# A minibinder against Acetobacteraceae phosphoglycerate mutase

The starting design was a 67-residue minibinder that sat against phosphoglycerate mutase from Acetobacteraceae mainly through its third helix.

Target sequence: MTEEYAQRNPIKPGGTKILALASGVPDETRRGIIPARDSVASQDSSILAWLRETRLRYPVIAAPDVDLTDVESDAERPLVRETALRDRDHGQWHGRPLRDLSPEDISRWIMDPDHAAPDGESNRMMLDRAGRWLEALPAGTGDLIVIARPTIIRMMLIHALGGGVDMRHHLDVPPSTRSAMSRHTGWRVSLVGAPLSSRDAMPETSGRLAESR

Starting binder: FNVSKEVDPAYDVESPERALSKLTEKQYKKFEKKFKKDSKKYGVEKFGNEDKHTFIMQLIQKVLAEG

A model of the two together, with the target as the first chain:
């Protein structure tokens, strides 16, 4: 008996691995302002350094709201922008200073999974959006690098774990980190929020981990 | 309860620590009183770390704006 997939191709047909890189935040966030609707997170130097040093040449699926100008110039690394991976829509709160919001508004926005700013998106809607994107990936999708803001990556991980929206309180995905999930018959999570700037965050240079699935 | 210990240093934004350094001693005591009261009222201990940062930053900025 031969393992049909392992003998003909080290990457199994129908399997998908996602290496999710969490980008930094827009400059408005550093000044305590809810980012403008069209705001774009500045290029994350840890992500750029990690991508330059990795031997992995997986296609990149990128959120529209992260600046990847130096990655997009690399003709040997395919990159596609995916609107479904954008950060939370803050509706009419876009551009407002945090100091203009009451503690009650902020705490309800945090604690009520169905609360949304006017014309905005709730946490439950955002989780559903991430889940739909993950479930829509075709069978035979190969391995991917996803680059997006931390919150949408957290929602992807919650979905992959089979969790509900309240799991968001128990899962941290800091900026400039790496997470990993994979699907064969169902999703599994193997890494959450590992720093990109450590030696252990370096993409492995041996094929053994990739071959081990 | 130490606000600076609640902040994860992996978040590379204007940290609550940097924002707290801008407060006068009087403003800091006002922030501390508000934060203790609001933390109990809103259950801040249940927040994830990113949400704690948001809540704390909002309060710091209110205190700065009142000075």
């Amino acid at each position: 008996m031969t393992e049909e997939y392992a003998q003909r191709n080290p990457i199994k047909p129908g399997g998908t691995k996602i290496l999710a890189l969490a980008s930094g935040v827009p400059d408005e966030t550093r000044r305590g302002i809810i980012p403008a609707r069209d705001s774009v997170a500045s290029q994350d130097s840890s992500i750029l350094a990690w991508l330059r040093e990795t031997r992995l040449r997986y296609p990149v699926i990128a959120a529209p709201d992260v600046d990847l100008t130096d990655v997009e110039s690399d003709a040997e690394r395919p990159l596609v922008r995916e609107t479904a991976l954008r950060d939370r829509d803050h509706g009419q709160w876009h551009g407002r200073p945090l100091r203009d919001l009451s503690p009650e508004d902020i705490s309800r926005w945090i604690m009520d999974p169905d609360h949304a700013a006017p014309d905005g998106e709730s946490n439950r809607m955002m989780l559903d959006r991430a889940g739909r994107w993950l479930e829509a990936l075709p069978a035979g999708t190969g391995d991917l690098i996803v680059i997006a803001r931390p919150t949408i990556i957290r929602m992807m991980l919650i979905h992959a774990l089979g969790g509900g929206v309240d799991m968001r309180h128990h899962l941290d995905v800091p900026p400039s980190t790496r997470s990993a999930m994979s699907r064969h018959t169902g999703w599994r999570v193997s890494l959450v929020g590992a720093p990109l700037s450590s030696r252990d965050a370096m993409p492995e240079t041996s094929g053994r981990l990739a071959e081990s699935r | 309860f130490n606000v600076s210990k609640e902040v994860d240093p992996a978040y590379d934004v204007e940290s609550p620590e940097r924002a707290l350094s801008k407060l006068t001693e009087k403003q800091y005591k006002k922030f501390e009183k508000k934060f203790k009261k609001d933390s109990k009222k809103y259950g801040v201990e249940k927040f994830g770390n990113e949400d704690k940062h948001t809540f704390i930053m909002q309060l710091i900025q209110k205190v700065l704006a009142e000075g």

On that helix, T54, F55 and Q58 lay across the target's L98, P103 and I106, with polar contacts at either end. The binder's Y42 and F47 met the target stretch from P103 to M111, while its Y11 rested on target P174 and P175. All structures and binding effects described here were predicted by computation, not measured in a lab.

## Helix 3 and the residues leading into it

The first mutant combined F47M and G48S, and its predicted target binding was diminished. F47 had rested on target I110 and M111, with G48 grazing target H169 and D172. The mutant could not be placed reliably, so there were no new contacts to explain the loss, and the starting design stayed.

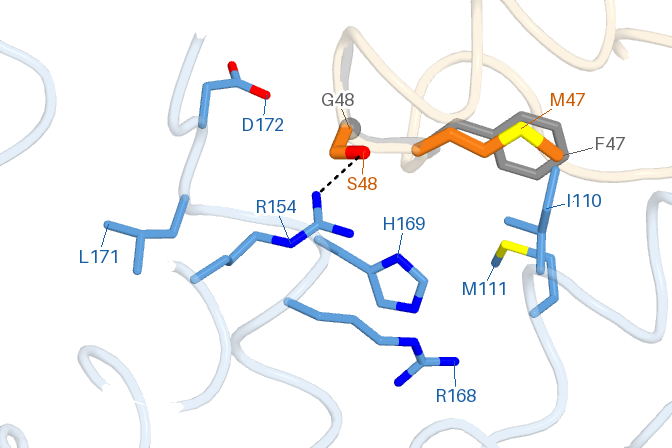
F47M and G48S near target I110, M111, H169 and D172, with old side chains in gray, new ones in orange and target residues in blue. Dashes in these pictures mark polar contacts in a single prediction; the discussion ignores those that don't recur across predictions.

As for F47M with Q58M, the binder ended up binding better in the prediction. M47 kept target I110 and M111 and also reached S107, while M58 met the same target L98, P103 and I106 as the glutamine had. Methionine plausibly suited that nonpolar patch better than an amide, although neither edit was tested alone. Elsewhere, K62 gained a hydrogen bond to the target's L101 backbone, and D12 and N49 lost backbone hydrogen bonds. This became the best design so far.

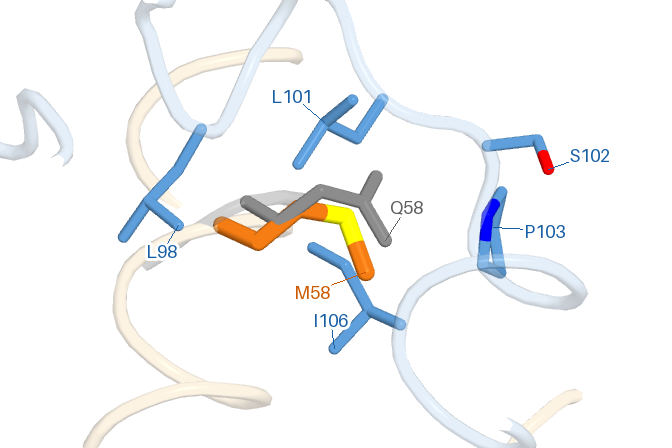
Q58M beside target L98, P103 and I106.

Adding D51L to that design was predicted to make binding far weaker. D51 had lain against target I110, which made leucine look like a reasonable match, but no dependable pose emerged. Perhaps the aspartate's charge mattered, given target R154 nearby.

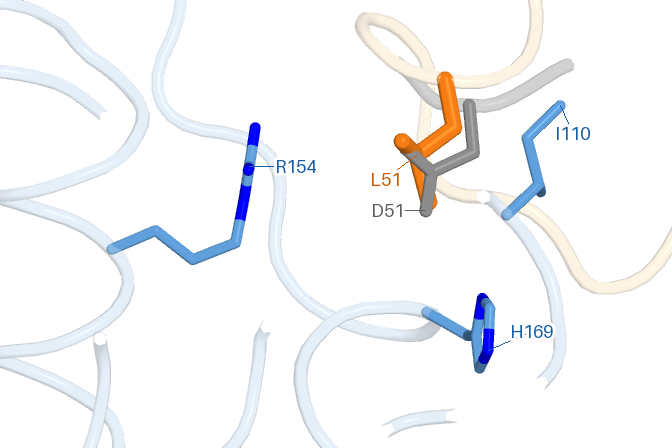
D51L with target I110, R154 and H169.

In mutant D51T, modelled target binding was greatly diminished, again with no trustworthy placement. A small polar side chain thus failed beside target I110 just as a larger nonpolar one had. That suggested a need for the carboxylate itself, for its charge or for stabilizing the start of helix 3, and D51 stayed.

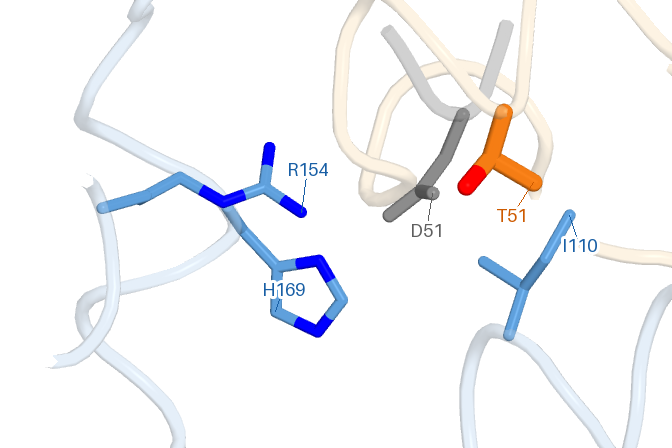
D51T, laid onto the earlier design's pose, with target I110, R154 and H169.

With Y42I and N49D, the binder ended up with far worse predicted binding. Y42 had covered target P103, E104 and S107, and N49 had hydrogen-bonded to target D172. The mutant's pose was uncertain, but losing the ring or putting one acid beside another could each have hurt.

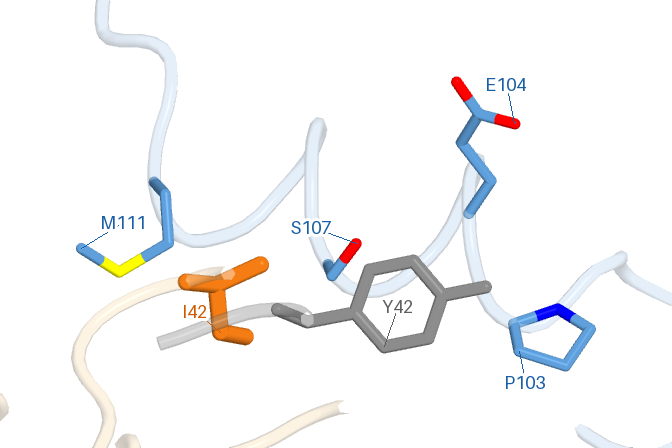
Y42I near target P103, E104 and S107.

Introducing G48H and M57Y was expected to weaken binding greatly. G48 had only brushed target H169, and M57 had done the same with target R30 and L98. Either ring might have been too bulky, but without a reliable pose the cause remained open. Neither edit was kept.

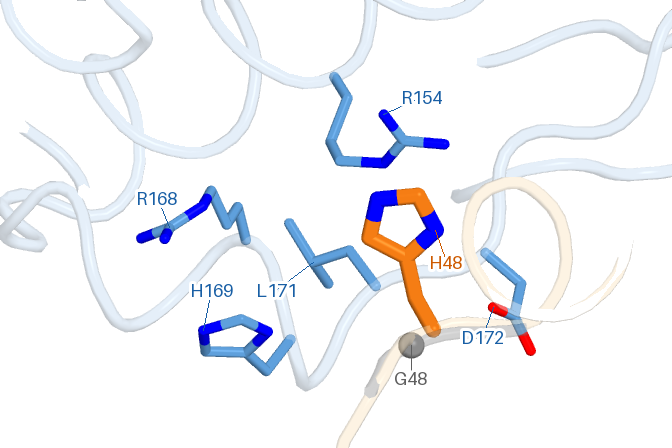
G48H among target R154, R168, H169 and D172.

## Around target T29 to G32, and away from the interface

Mutant M57K left computed target binding roughly preserved. The lysine replaced methionine's glancing contacts with a hydrogen bond to the target's T29 backbone, and binder Y11 and V13 picked up target V173 and R30, respectively. The cost of taking water away from a charged group may have offset these gains. The edit was not carried forward.

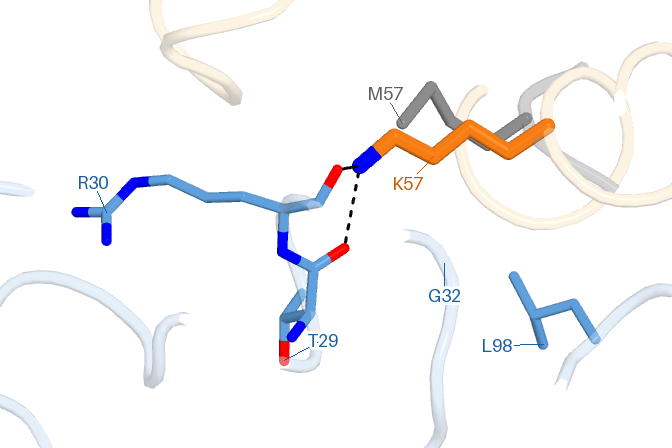
M57K beside target T29, R30, G32 and L98.

As for E25P, S39A and M57L together, the binder came out with better predicted binding. L57 settled against target G32 and L98, a closer fit than methionine had managed. Positions 25 and 39 in helix 2 had no lasting contact with the target before or after, so any effect from them probably came through the binder's fold. The credit could not be divided, and all three edits entered the best design so far.

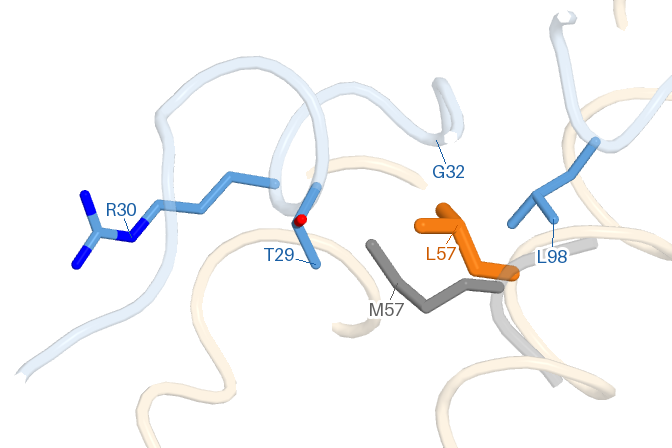
M57L with target T29, R30, G32 and L98.

Adding A10Q, D12L and E50D made essentially no difference to modelled binding. Q10 skimmed target P174 and P175, and L12 gave up a faint contact with target R30. The shorter D50 lost the hydrogen bond to target T151 but held the salt bridge to R154, hinting that charge was the more important feature there. These edits were set aside.

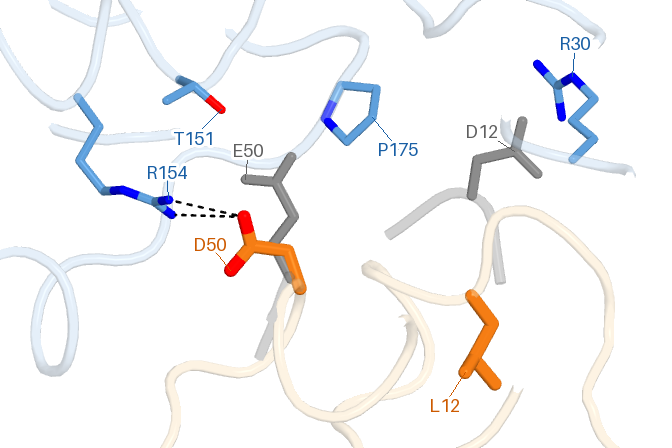
E50D and D12L with target R30, T151, R154 and P175.

In mutant P16L, predicted target binding was enhanced. Neither residue made steady contact with the target; elsewhere, A10 gained target P174 while Q61 lost target G32. Those shifts did not clearly explain the result. Replacing proline restores a backbone NH and frees the backbone geometry, which might have helped helix 1 settle. P16L joined the best design so far.

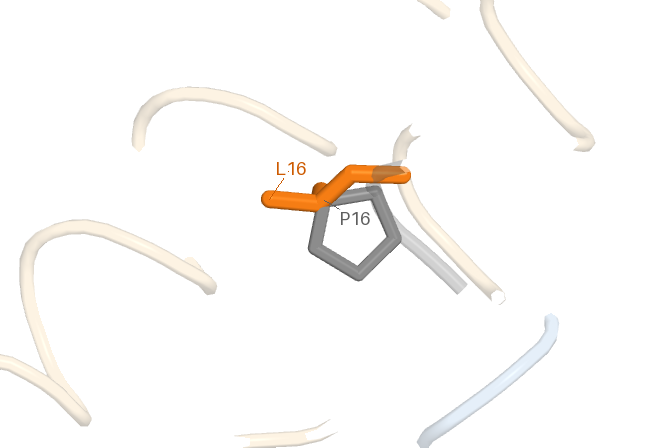
P16L, with no target residue close enough to be drawn.

## Facing target L98 to M111 and R154

With Y42T and E50T, the binder ended up binding far worse in the model. Of the tyrosine's target partners P103, E104 and S107, threonine retained only S107. T50 lost both the hydrogen bond to target T151 and the salt bridge to R154, and F55 came away from target S107 and I110. Lost surface, lost charge or both could have been responsible.

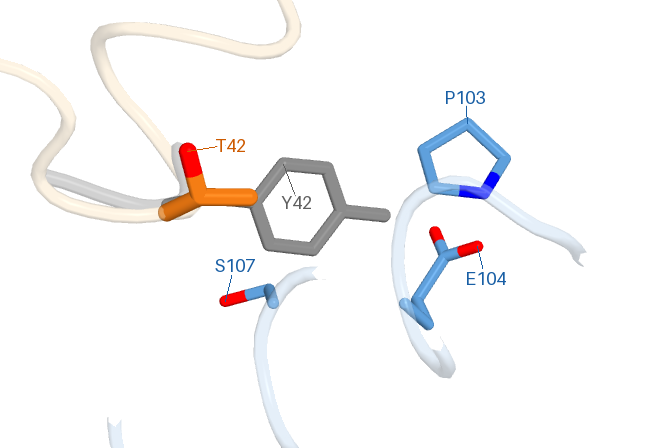
Y42T beside target P103, E104 and S107.

Putting D38E and G48S into the binder was predicted to make binding weaker. Position 38 remained at the fringe of target P103, while S48 added only faint contacts with target R154 and R168. Every mutant that replaced G48 had fared worse, so the loop may have needed glycine's flexibility or small size, though a second edit was always present.

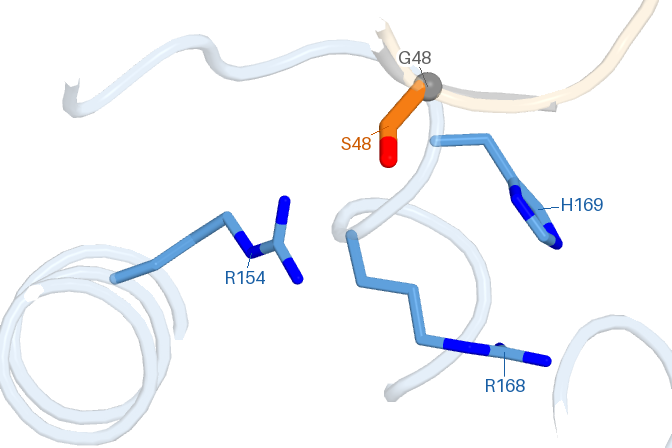
G48S near target R154, R168 and H169.

Mutant F55L showed diminished target binding in the prediction. In the best design so far, the phenyl ring lay against target S107 and I110, whereas leucine only grazed I106 and I110. Being hydrophobic was apparently not enough without the ring's reach, and F55 was retained.

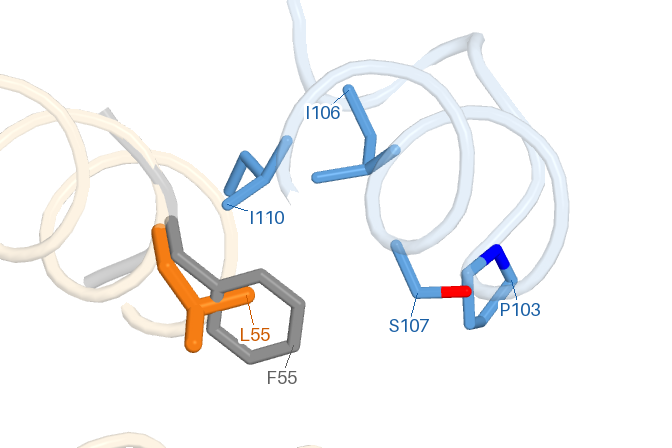
F55L with target P103, I106, S107 and I110.

As for T54Y, Q61M and K62L, computed binding ended up far worse. Y54 met target T29 instead of L98. M61 lay against target R31, G32 and R99 but lacked glutamine's hydrogen bond to the R31 backbone. L62 lost lysine's bonds to the target's R99 and L101 backbone and hardly reached the surface. Exposed backbone carbonyls need hydrogen-bond donors, so removing those probably contributed. None of the three was kept.

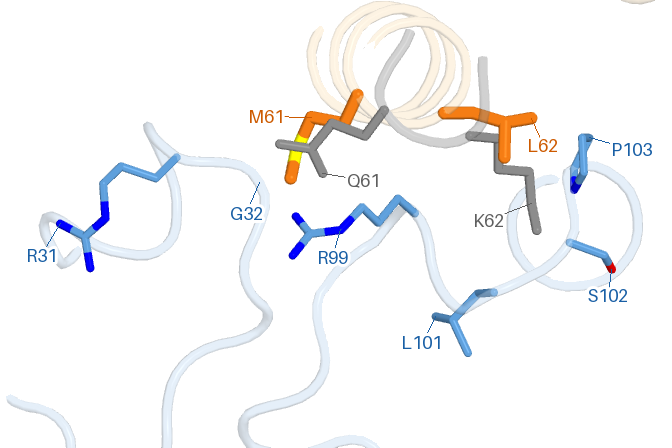
Q61M and K62L near target R31, G32, R99, L101 and P103.

## The N-terminal segment and the edges of the helical face

Adding A10W and Y42Q was expected to make binding much weaker. W10 contacted target M202 in place of P174. Q42 hydrogen-bonded to target S107 but left P103 and E104, and F55 again lost its packing. As with isoleucine and threonine, the result fitted a need for a broad ring at position 42, although none of those edits was made alone.

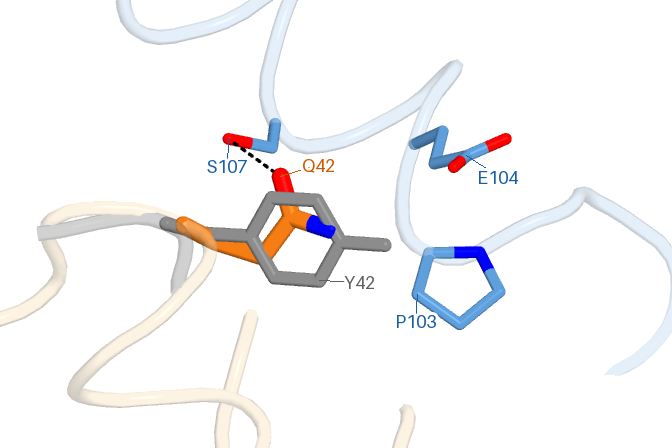
Y42Q with target P103, E104 and S107.

For mutant Y11S, predicted target binding was diminished. By this stage Y11 lay along target D172, V173 and P174, hydrogen-bonding to D172 and the V173 backbone. Serine held none of this, and binder A10, E50 and F55 also lost contacts. Its hydroxyl presumably sat too close to the binder's backbone to stand in for tyrosine's, so Y11 stayed.

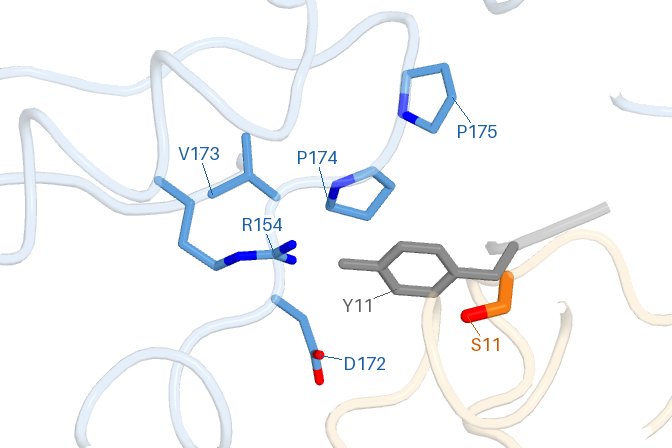
Y11S beside target D172, V173, P174 and P175.

With S15F, L57I and K62M, the binder ended up with far worse modelled binding. F15 leaned on target R30, which serine had only brushed, but the β-branched I57 sat more loosely at target G32 than leucine had. M62 still lay against target R99 and P103 while losing the hydrogen bonds to the R99 and L101 backbone. This echoed the mutant containing K62L and suggested a role for lysine's amino group, without isolating it.

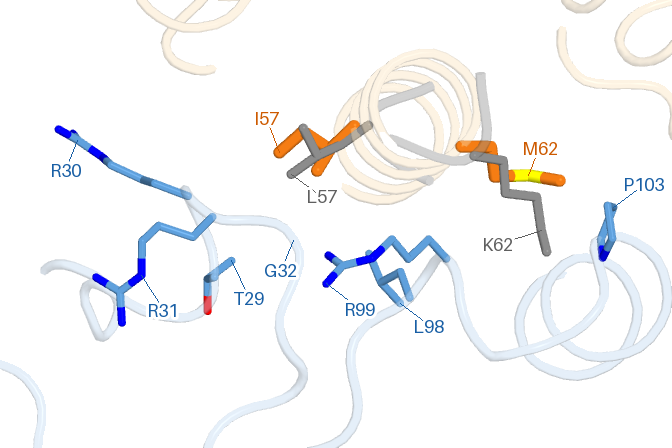
K62M and L57I with target G32, L98, R99 and P103.

## The whole interface

The best design overall was the one completed by P16L, which also carried E25P, S39A, F47M, M57L and Q58M. It was predicted to bind far better than the start, with a confidently modelled interface.

Final binder: FNVSKEVDPAYDVESLERALSKLTPKQYKKFEKKFKKDAKKYGVEKMGNEDKHTFILMLIQKVLAEG

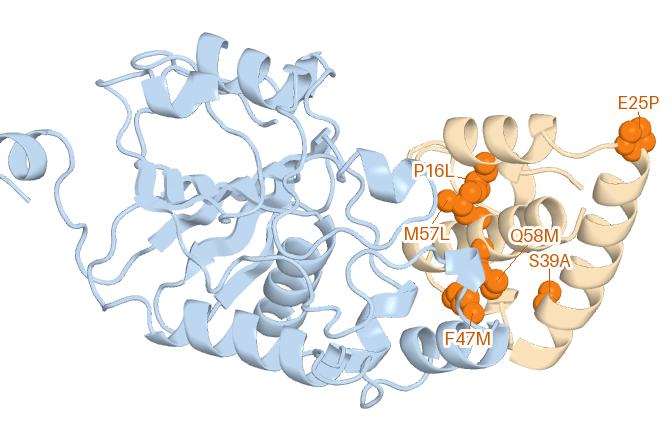
The final complex, with the target in pale blue, the binder in pale orange and side chains that differ from the start as orange spheres.

The predictions favored a largely nonpolar center, with binder M58 on target L98, P103 and I106, flanked by L57 on target G32 and M47 on target I110 and M111. They also favored aromatic rings at binder Y11, F55 and probably Y42. Around these, the preferred polar groups were aspartate at 51, an acid at 50 facing target R154, N49 beside target D172, and the donors Q61 and K62 reaching the target's backbone.

The evidence was cleanest for Y11, D51 and F55, where single edits lowered predicted binding; the other interface preferences came from combined edits. On that basis, the things to avoid were shrinking the rings at 11, 42 and 55, replacing G48 or D51, and trading polar partners at 61 and 62 for purely hydrophobic side chains.